# Antibody side chains against a plasmid maintenance system killer protein

The target is a plasmid maintenance system killer protein from Bradyrhizobium.

Target sequence: MRIGFSTAALARTFSEFDRLRRAFGDEMAYKLANRMAVLDAADTLALVPSMPPIGCRQLDGDARFGVMVAKTQRLVFCAVGANVRKRAVDLARVTEIEIEGVR

Starting antibody Fv, with heavy (HC) and light (LC) chains each numbered sequentially: VH: EVQLVESGGGVVQPGRSLRLSCAASGFTFSDYDMHWVRQAPGKGPEWVAVIWGDGGETHSADSVKGRFTISRDNSFNTLYLQMNSLGPEDTAVYYCARDGYDDRHYYIGDYLDFWGQGTLVTVSS VL: QSVLTQPPSVSGAPGQRVTISCTGSSSNIILSNYRHWYQQLPGRAPKLLIFDNNKRPSGVPDRFSGSKSGTSASLAITGLQTEDEAYYYCQSRGLFSSRAVFGGGTKVTVL

Here is the predicted structure of the unmutated complex.
Amino acid sequence: MRIGFSTAALARTFSEFDRLRRAFGDEMAYKLANRMAVLDAADTLALVPSMPPIGCRQLDGDARFGVMVAKTQRLVFCAVGANVRKRAVDLARVTEIEIEGVR
Amino acid sequence: EVQLVESGGGVVQPGRSLRLSCAASGFTFSDYDMHWVRQAPGKGPEWVAVIWGDGGETHSADSVKGRFTISRDNSFNTLYLQMNSLGPEDTAVYYCARDGYDDRHYYIGDYLDFWGQGTLVTVSS
Amino acid sequence: QSVLTQPPSVSGAPGQRVTISCTGSSSNIILSNYRHWYQQLPGRAPKLLIFDNNKRPSGVPDRFSGSKSGTSASLAITGLQTEDEAYYYCQSRGLFSSRAVFGGGTKVTVL
């Protein structure tokens, strides 16, 4: 999928692995890198695994989703689209996401 | 429109230094990351270096690391490449290129949307 | 050794369709899922032709199209014209790196 970022600072952090390590530490940086590779390779959000270790799920609120990066932390992103509605997101039509951060 | 004009190329002997310049116009220069890309005769492009729009961070290819330094002057809309310890393997046309990334489009896998005409560097042995 | 592999040449008659492949290698470098394409006419600088696999910049004719499936990308030229005789380069980037990675290039010859 096409991956955007909610802020320039977040995009810069993810543009270089050494910056990712400085921001999140070594272990988390490797997890984030693996999850970003999964999100990048999936043509639609429907193709992102919902089972552990990826565990993609819709979060409370709007068209927000998270993939697991630790036992209690997720990489949070939203589905980008003109007609995306709350709780009625057609995952097979989502081809672009915007990273919001780690939660 | 967007224009990138490289200068400073020429014939130099091995071990010498050369400084390239790129004059940019037609866009807000400080909003864009800038690259140097080189192309040896009969070969494809080879990425050389990048500098962030604000000048805050630089990265370079392993083949030039420690020898080449990318820099910019945002007050004069100019990109630079300082090339030290030049060898025959550095003979190429050197292009200034603009990163297609901007503040409104934060995407992984960026492209180079505008290129200059290039300046030839020949390292004669 | 190129991380992106292209055929060295392809040829076609005027009006025909040609395709150029670009295949990512299984090296230690993790590439972005996106491929970009550049046209380089003889004696000229490269020019952006296709970005983000299949998008055309303003001013690029729709007879140029791009696609990607898995690790392989393709540039198609339909209605081949004599002015399409050029070198074509695919490009990607390391997923967590500012480094651009280029293919070795493909010469398109118009017969």

All structures here are computed rather than measured, so every effect on binding is a prediction.

## HC Y101L

The short version for HC Y101L: likely better binding. HC Tyr101, in CDR-H3, only grazes target Ala8, and the leucine that replaces it holds no steady contact with the target. The contacts therefore do not explain the gain, though a smaller side chain may let the loop settle more easily. The swap enters the baseline, the best design so far.

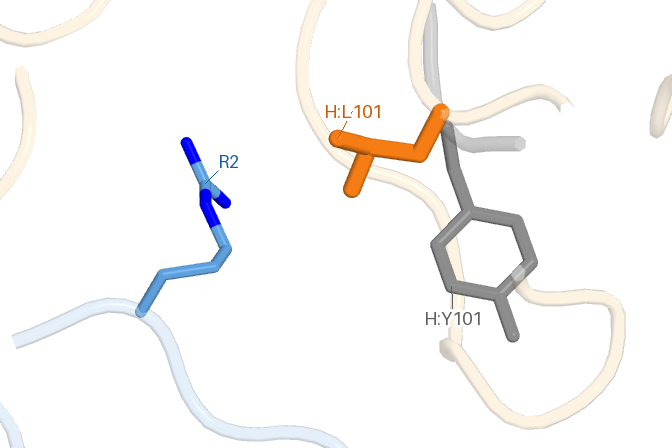
HC Y101L near target Arg2, with the old binder laid onto the new pose, the old side chain gray, the new one orange and target residues blue. Throughout, dashed lines are the polar contacts of just the one model drawn; the text counts only contacts that most of the models share.

## HC Y106L/LC L95F

For the HC Y106L/LC L95F variant, the predicted affinity declines. In the baseline, HC Tyr106 of CDR-H3 lies against target Ser6, Thr7 and Ala8, while LC Leu95 of CDR-L3 rests on the helical target residues Ala37 and Asp40.

The candidate cannot be placed reliably on the target. Leucine may cover less surface than the flat tyrosine ring, or phenylalanine may crowd the helix, but the two effects cannot be separated. Neither swap is kept.

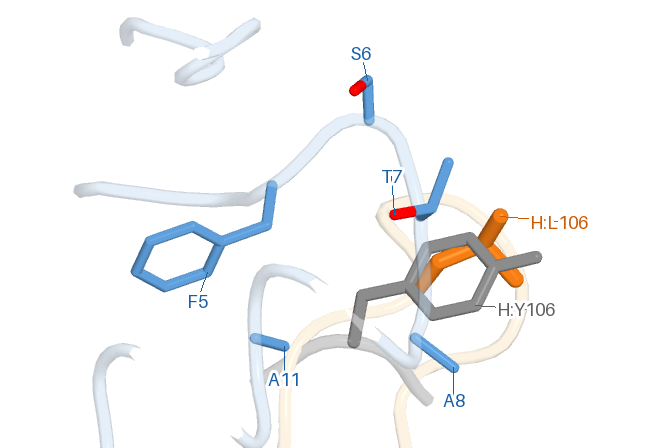
HC Y106L with target Phe5, Ser6, Thr7, Ala8 and Ala11.

## HC D110N

The HC D110N variant should bind about as well as the baseline, by prediction. HC Asp110, in CDR-H3, forms a salt bridge with target Arg2. Asparagine has nearly the same shape without the charge, and it hydrogen-bonds to the same arginine. A neutral polar partner appears sufficient here, but it offers no advantage, so aspartate stays.

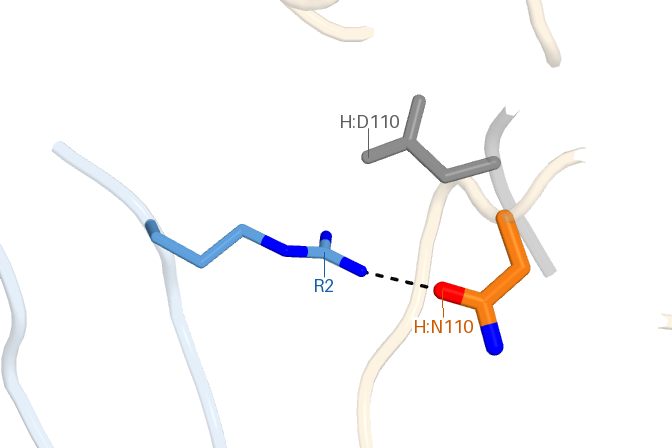
HC D110N with target Arg2.

## LC F96T

If LC F96T is introduced, binding is predicted to weaken sharply. LC Phe96, in CDR-L3, presses its ring against target Phe17, Ala33 and Met36, while its backbone hydrogen-bonds to that of Phe17.

With threonine, no dependable pose emerges. A short, partly polar side chain probably cannot fill this hydrophobic patch, and the backbone bond may rely on the ring to hold it in position. Phenylalanine is retained.

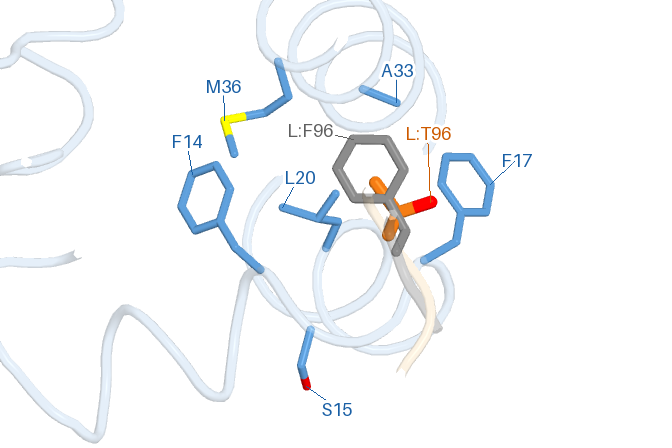
LC F96T with target Phe14, Ser15, Phe17, Leu20, Ala33 and Met36.

## HC Y106W/LC D52E

The short version for HC Y106W/LC D52E: likely much worse binding. HC Tyr106 covers target Ser6 through Ala8, and LC Asp52, in CDR-L2, touches target Arg2 and forms a salt bridge with it.

Both swaps preserve chemical class while adding size, yet the modeled complex becomes uncertain. Tryptophan may be too broad, or glutamate may carry its charge too far out; either or both could be responsible. The baseline is unchanged.

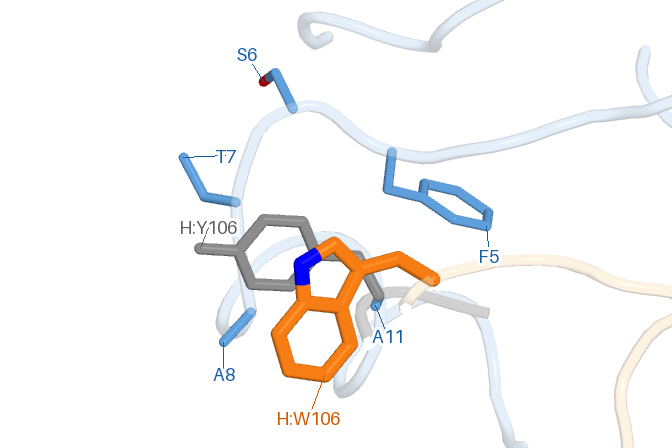
HC Y106W with target Phe5, Ser6, Thr7, Ala8 and Ala11.

## LC N33S/Y34F

For the LC N33S/Y34F variant, the computed affinity improves greatly. Both positions lie in CDR-L1. LC Asn33 touches target Asp40 and Ala41 but hydrogen-bonds to Asp40 only through its backbone. Serine keeps that bond and adds bonds from its hydroxyl to both the side chain and the backbone of Asp40.

LC Tyr34 touches target Met1 and hydrogen-bonds to the backbone of Met1 and Arg2. Phenylalanine gives up those bonds and lies against both residues. Elsewhere, HC Tyr107 gains packing against target Glu96. The close fit of serine to Asp40 is a plausible source of the gain, although this candidate alone cannot divide the credit. Both swaps join the baseline.

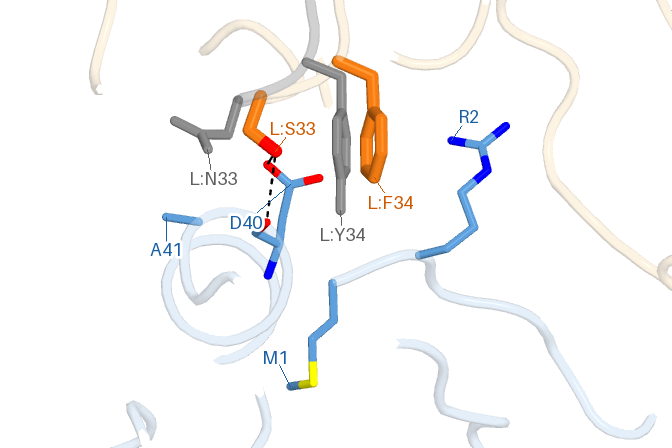
LC N33S/Y34F with target Met1, Arg2, Asp40 and Ala41.

## LC R93W

The LC R93W variant is expected to bind much more tightly than the baseline. Neither arginine nor tryptophan at this CDR-L3 position makes steady contact with the target, so the differences appear elsewhere.

HC His105 gains a backbone-to-backbone hydrogen bond with target Phe5, HC Ile108 packs against target Ile3, and LC Ser98 bonds to the backbone of target Ser15. HC Tyr107 loses its packing against target Glu96. The pattern suggests that tryptophan works indirectly, supporting the binding loops from within the antibody. It is carried forward.

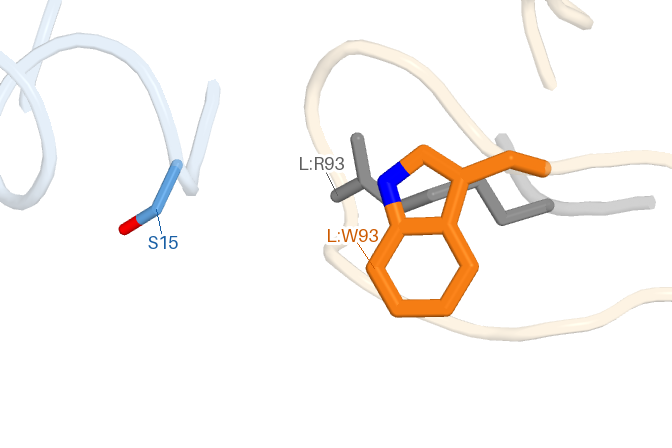
LC R93W with target Ser15.

## HC Y106I/I108V

If HC Y106I/I108V is introduced, modeled binding weakens considerably. HC Tyr106 now spans target Phe5, Thr7, Ala8 and Ala11, whereas isoleucine only brushes Phe5 and Ala11. HC Ile108 packs against target Ile3 and Phe5 and makes backbone hydrogen bonds to Arg2 and Ile3. Valine retains no steady contact.

The backbone bond from HC His105 to target Phe5 also disappears. Shrinking these side chains together seems to loosen CDR-H3 from the target's N-terminal strand, though each swap's share is unknown. Both are set aside.

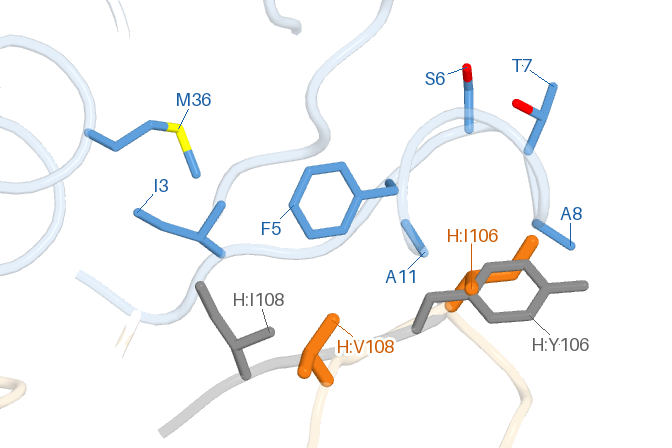
HC Y106I/I108V with target Ile3, Phe5, Ser6, Thr7, Ala8, Ala11 and Met36.

## HC Y106D

The short version for HC Y106D: likely much worse binding. Aspartate removes the ring that covers target Phe5, Thr7, Ala8 and Ala11, and the candidate has no well-defined pose. This largely nonpolar surface offers little to compensate a charge for losing its surrounding water.

This swap alone shows that the position matters. The paired candidates with leucine, isoleucine and tryptophan are also consistent with a need for tyrosine's particular shape. Tyrosine stays.

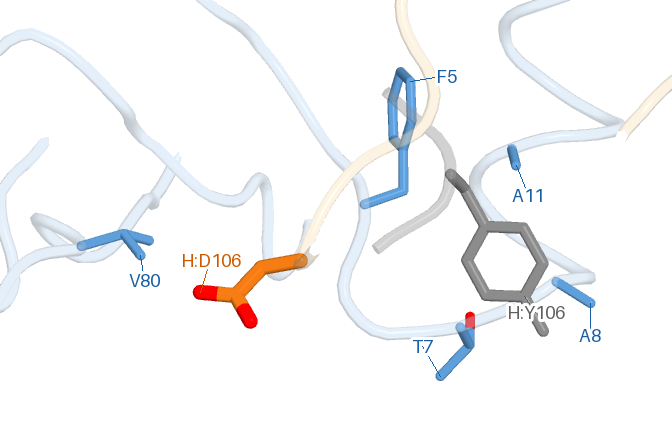
HC Y106D, laid onto the earlier design's pose, with target Phe5, Thr7, Ala8, Ala11 and Val80.

## LC F34Y

For the LC F34Y variant, the predicted affinity holds steady. The restored tyrosine rests on target Met1 and Arg2, as phenylalanine does, and adds a hydrogen bond to the Arg2 backbone. Meanwhile, HC Tyr107 loses its hydrogen bond to target Glu96.

Since this reversal changes so little, LC N33S probably supplied most of the earlier paired gain, with the caveat that LC Trp93 is now present too. The baseline keeps phenylalanine.

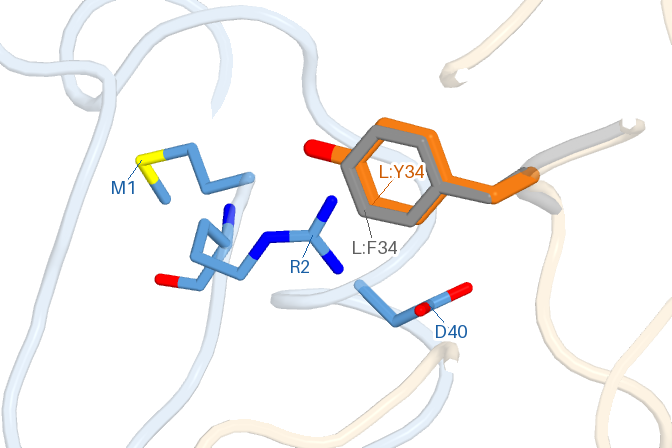
LC F34Y with target Met1, Arg2 and Asp40.

## LC F96D

The LC F96D variant should bind far less tightly than the baseline, according to the prediction. LC Phe96 now touches target Leu20 as well as Phe17, Ala33 and Met36. Aspartate, like threonine, leaves the pose unresolved. It probably fails to fill the patch and also brings a charge among hydrophobic side chains. The swap is dropped.

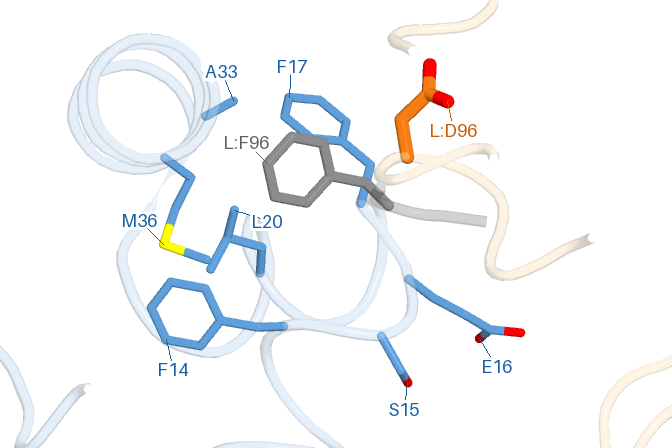
LC F96D, laid onto the earlier design's pose, with target Phe14, Ser15, Glu16, Phe17, Leu20, Ala33 and Met36.

## LC F96Y

If LC F96Y is introduced, binding is expected to weaken. Tyrosine preserves the backbone bond to target Phe17 and the packing against Phe17, Ala33 and Met36. Its hydroxyl bonds to the Ala33 backbone, but contact with target Leu20 is lost.

The decline is milder than with threonine or aspartate, which suggests that the ring does most of the work. The new hydrogen bond apparently does not repay the cost of fitting a polar group into this patch. Phenylalanine remains.

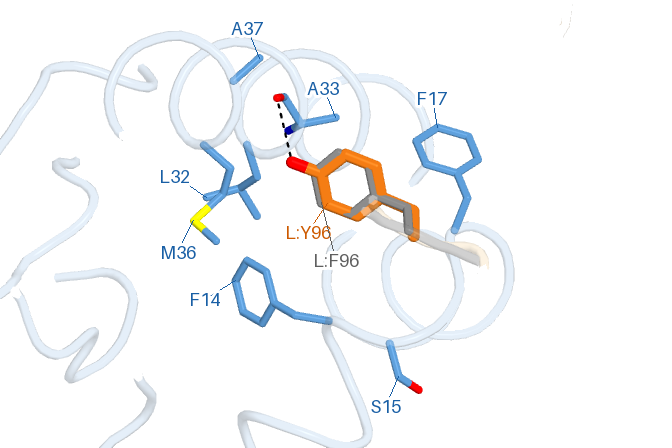
LC F96Y with target Phe14, Ser15, Phe17, Leu32, Ala33, Met36 and Ala37.

## HC I108Q

The short version for HC I108Q: likely worse binding. Glutamine still touches target Ile3, and its side chain hydrogen-bonds to target Asp40 and the backbone of Met1 and Ile3. However, it loses isoleucine's packing against Phe5 and the bonds from its own backbone to Arg2 and Ile3.

Elsewhere, LC Phe96 gains contact with target Phe14, while HC Tyr107 leaves target Gly4. Bonds from a flexible side chain seem a poor substitute for close pairing with the strand, so isoleucine stays.

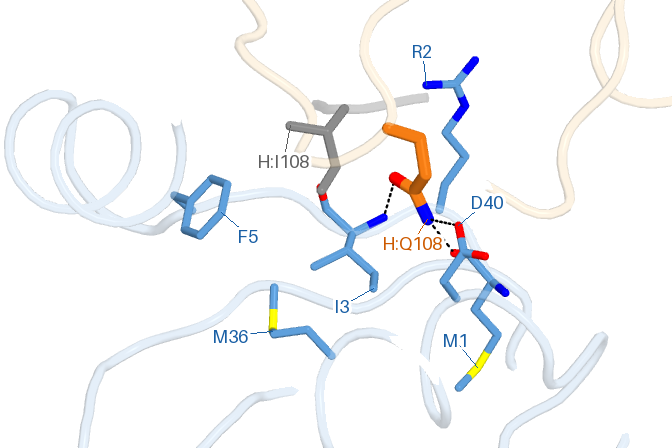
HC I108Q with target Met1, Arg2, Ile3, Phe5, Met36 and Asp40.

## HC E57L/Y107L

For the HC E57L/Y107L variant, the modeled affinity declines steeply. HC Glu57, in CDR-H2, lies against target Arg12 and forms a salt bridge with Arg19. Leucine cannot pair with that charge and only skims Arg12, Ser15 and Arg19.

HC Tyr107 packs against target Arg2 and Gly4 and hydrogen-bonds to Glu96, while its replacement keeps only the Arg2 contact. The whole pose shifts. Losing polar anchors at separate sites plausibly explains this, but neither swap can be singled out, and neither is kept.

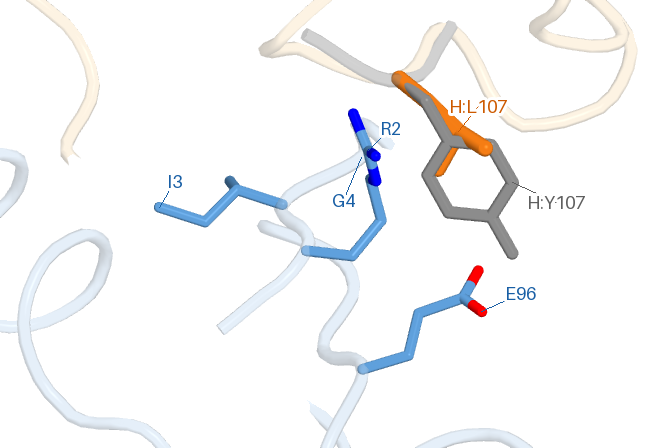
HC Y107L with target Arg2, Ile3, Gly4 and Glu96.

## LC F34W

The LC F34W variant is predicted to bind as well as the baseline. Tryptophan covers target Met1 and Arg2 just as phenylalanine does. HC Tyr107 gains packing against target Glu96, while HC Ile108 loses contact with target Phe5 and HC Gly109 loses its backbone bond to Arg2. The position appears to accept aromatic rings of different sizes without rewarding extra bulk. Phenylalanine is retained.

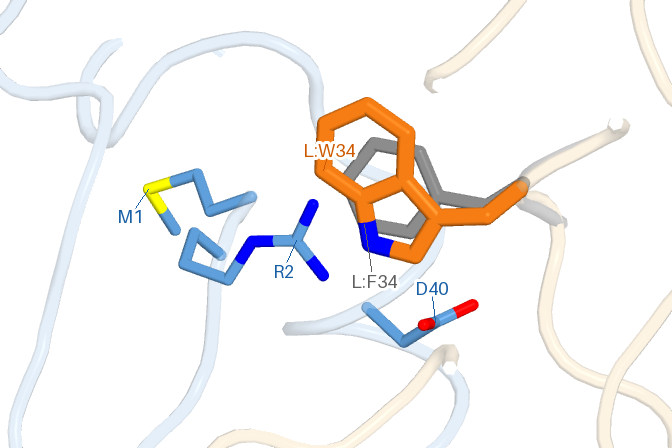
LC F34W with target Met1, Arg2 and Asp40.

## LC F34M/S98N

If LC F34M/S98N is introduced, binding is predicted to weaken. Methionine keeps the contact with target Met1 but loses Arg2. In CDR-L3, LC Ser98 hydrogen-bonds to the backbone of target Ser15, whereas asparagine merely touches that residue.

HC Tyr107 again gains packing against target Glu96, and HC Ile108 again loses target Phe5. Both changes also accompany the neutral LC F34W, so the missing ring or the missing serine bond is a likelier cause. The baseline stands.

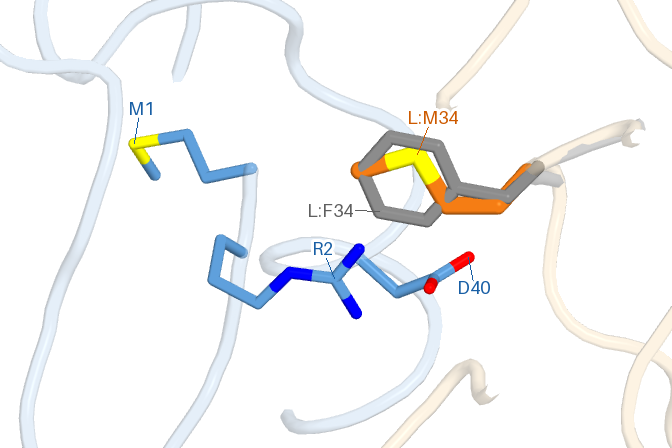
LC F34M with target Met1, Arg2 and Asp40.

## LC S98I

The short version for LC S98I: likely worse binding. Isoleucine rests against target Ser15 but cannot make serine's hydrogen bond to its backbone. Asparagine loses the same bond despite being polar, which suggests that the site needs a short side chain with a well-placed hydroxyl. Serine stays.

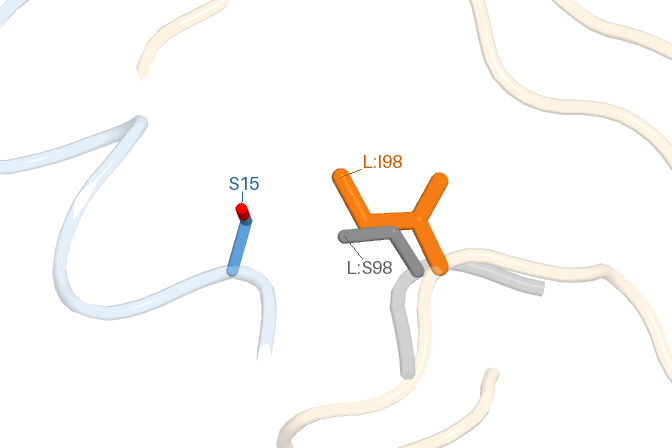
LC S98I with target Ser15.

## What the target wants from a binder

The best design combines HC Y101L with LC N33S/Y34F/R93W. It has a confidently modeled interface and is predicted to bind far better than the starting antibody.

Final sequence: VH: EVQLVESGGGVVQPGRSLRLSCAASGFTFSDYDMHWVRQAPGKGPEWVAVIWGDGGETHSADSVKGRFTISRDNSFNTLYLQMNSLGPEDTAVYYCARDGLDDRHYYIGDYLDFWGQGTLVTVSS VL: QSVLTQPPSVSGAPGQRVTISCTGSSSNIILSSFRHWYQQLPGRAPKLLIFDNNKRPSGVPDRFSGSKSGTSASLAITGLQTEDEAYYYCQSWGLFSSRAVFGGGTKVTVL

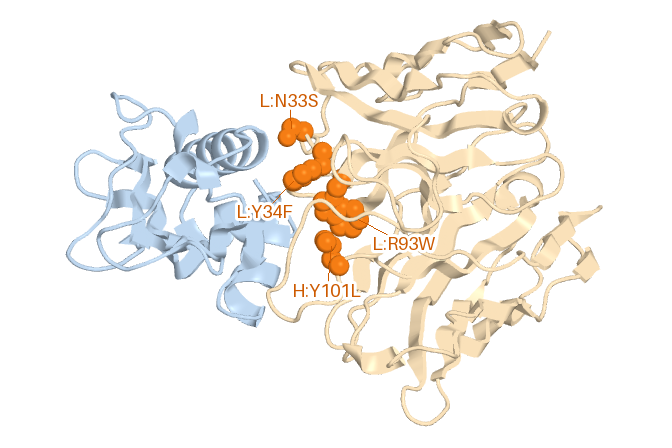
The whole final complex, with the target pale blue, the binder pale orange and side chains that differ from the start as orange spheres.

The predictions favor well-fitted side chains on the target's nonpolar surfaces. LC Phe96 suits the patch formed by target Phe17, Leu20, Ala33 and Met36. HC Tyr106 covers target Phe5, Thr7, Ala8 and Ala11, while HC Ile108 and His105 pair through their backbones with the target's N-terminal strand. Any of phenylalanine, tyrosine or tryptophan serves at LC position 34, against target Met1 and Arg2.

At the polar sites, they favor serine at LC positions 33 and 98, facing target Asp40 and Ser15. HC Glu57, HC Tyr107 and LC Asp52 are worth preserving for target Arg19, Glu96 and Arg2, respectively, although each is tested only in a pair. HC Leu101, which touches target Arg2 in the final model, and LC Trp93 show that useful swaps need not make an obvious new contact themselves.

The predictions discourage charge at HC position 106 or LC position 96, shrinking the hydrophobic anchors, and enlarging LC Ser98. They also discourage trading a close nonpolar fit for extra side-chain hydrogen bonds, as in LC F96Y and HC I108Q.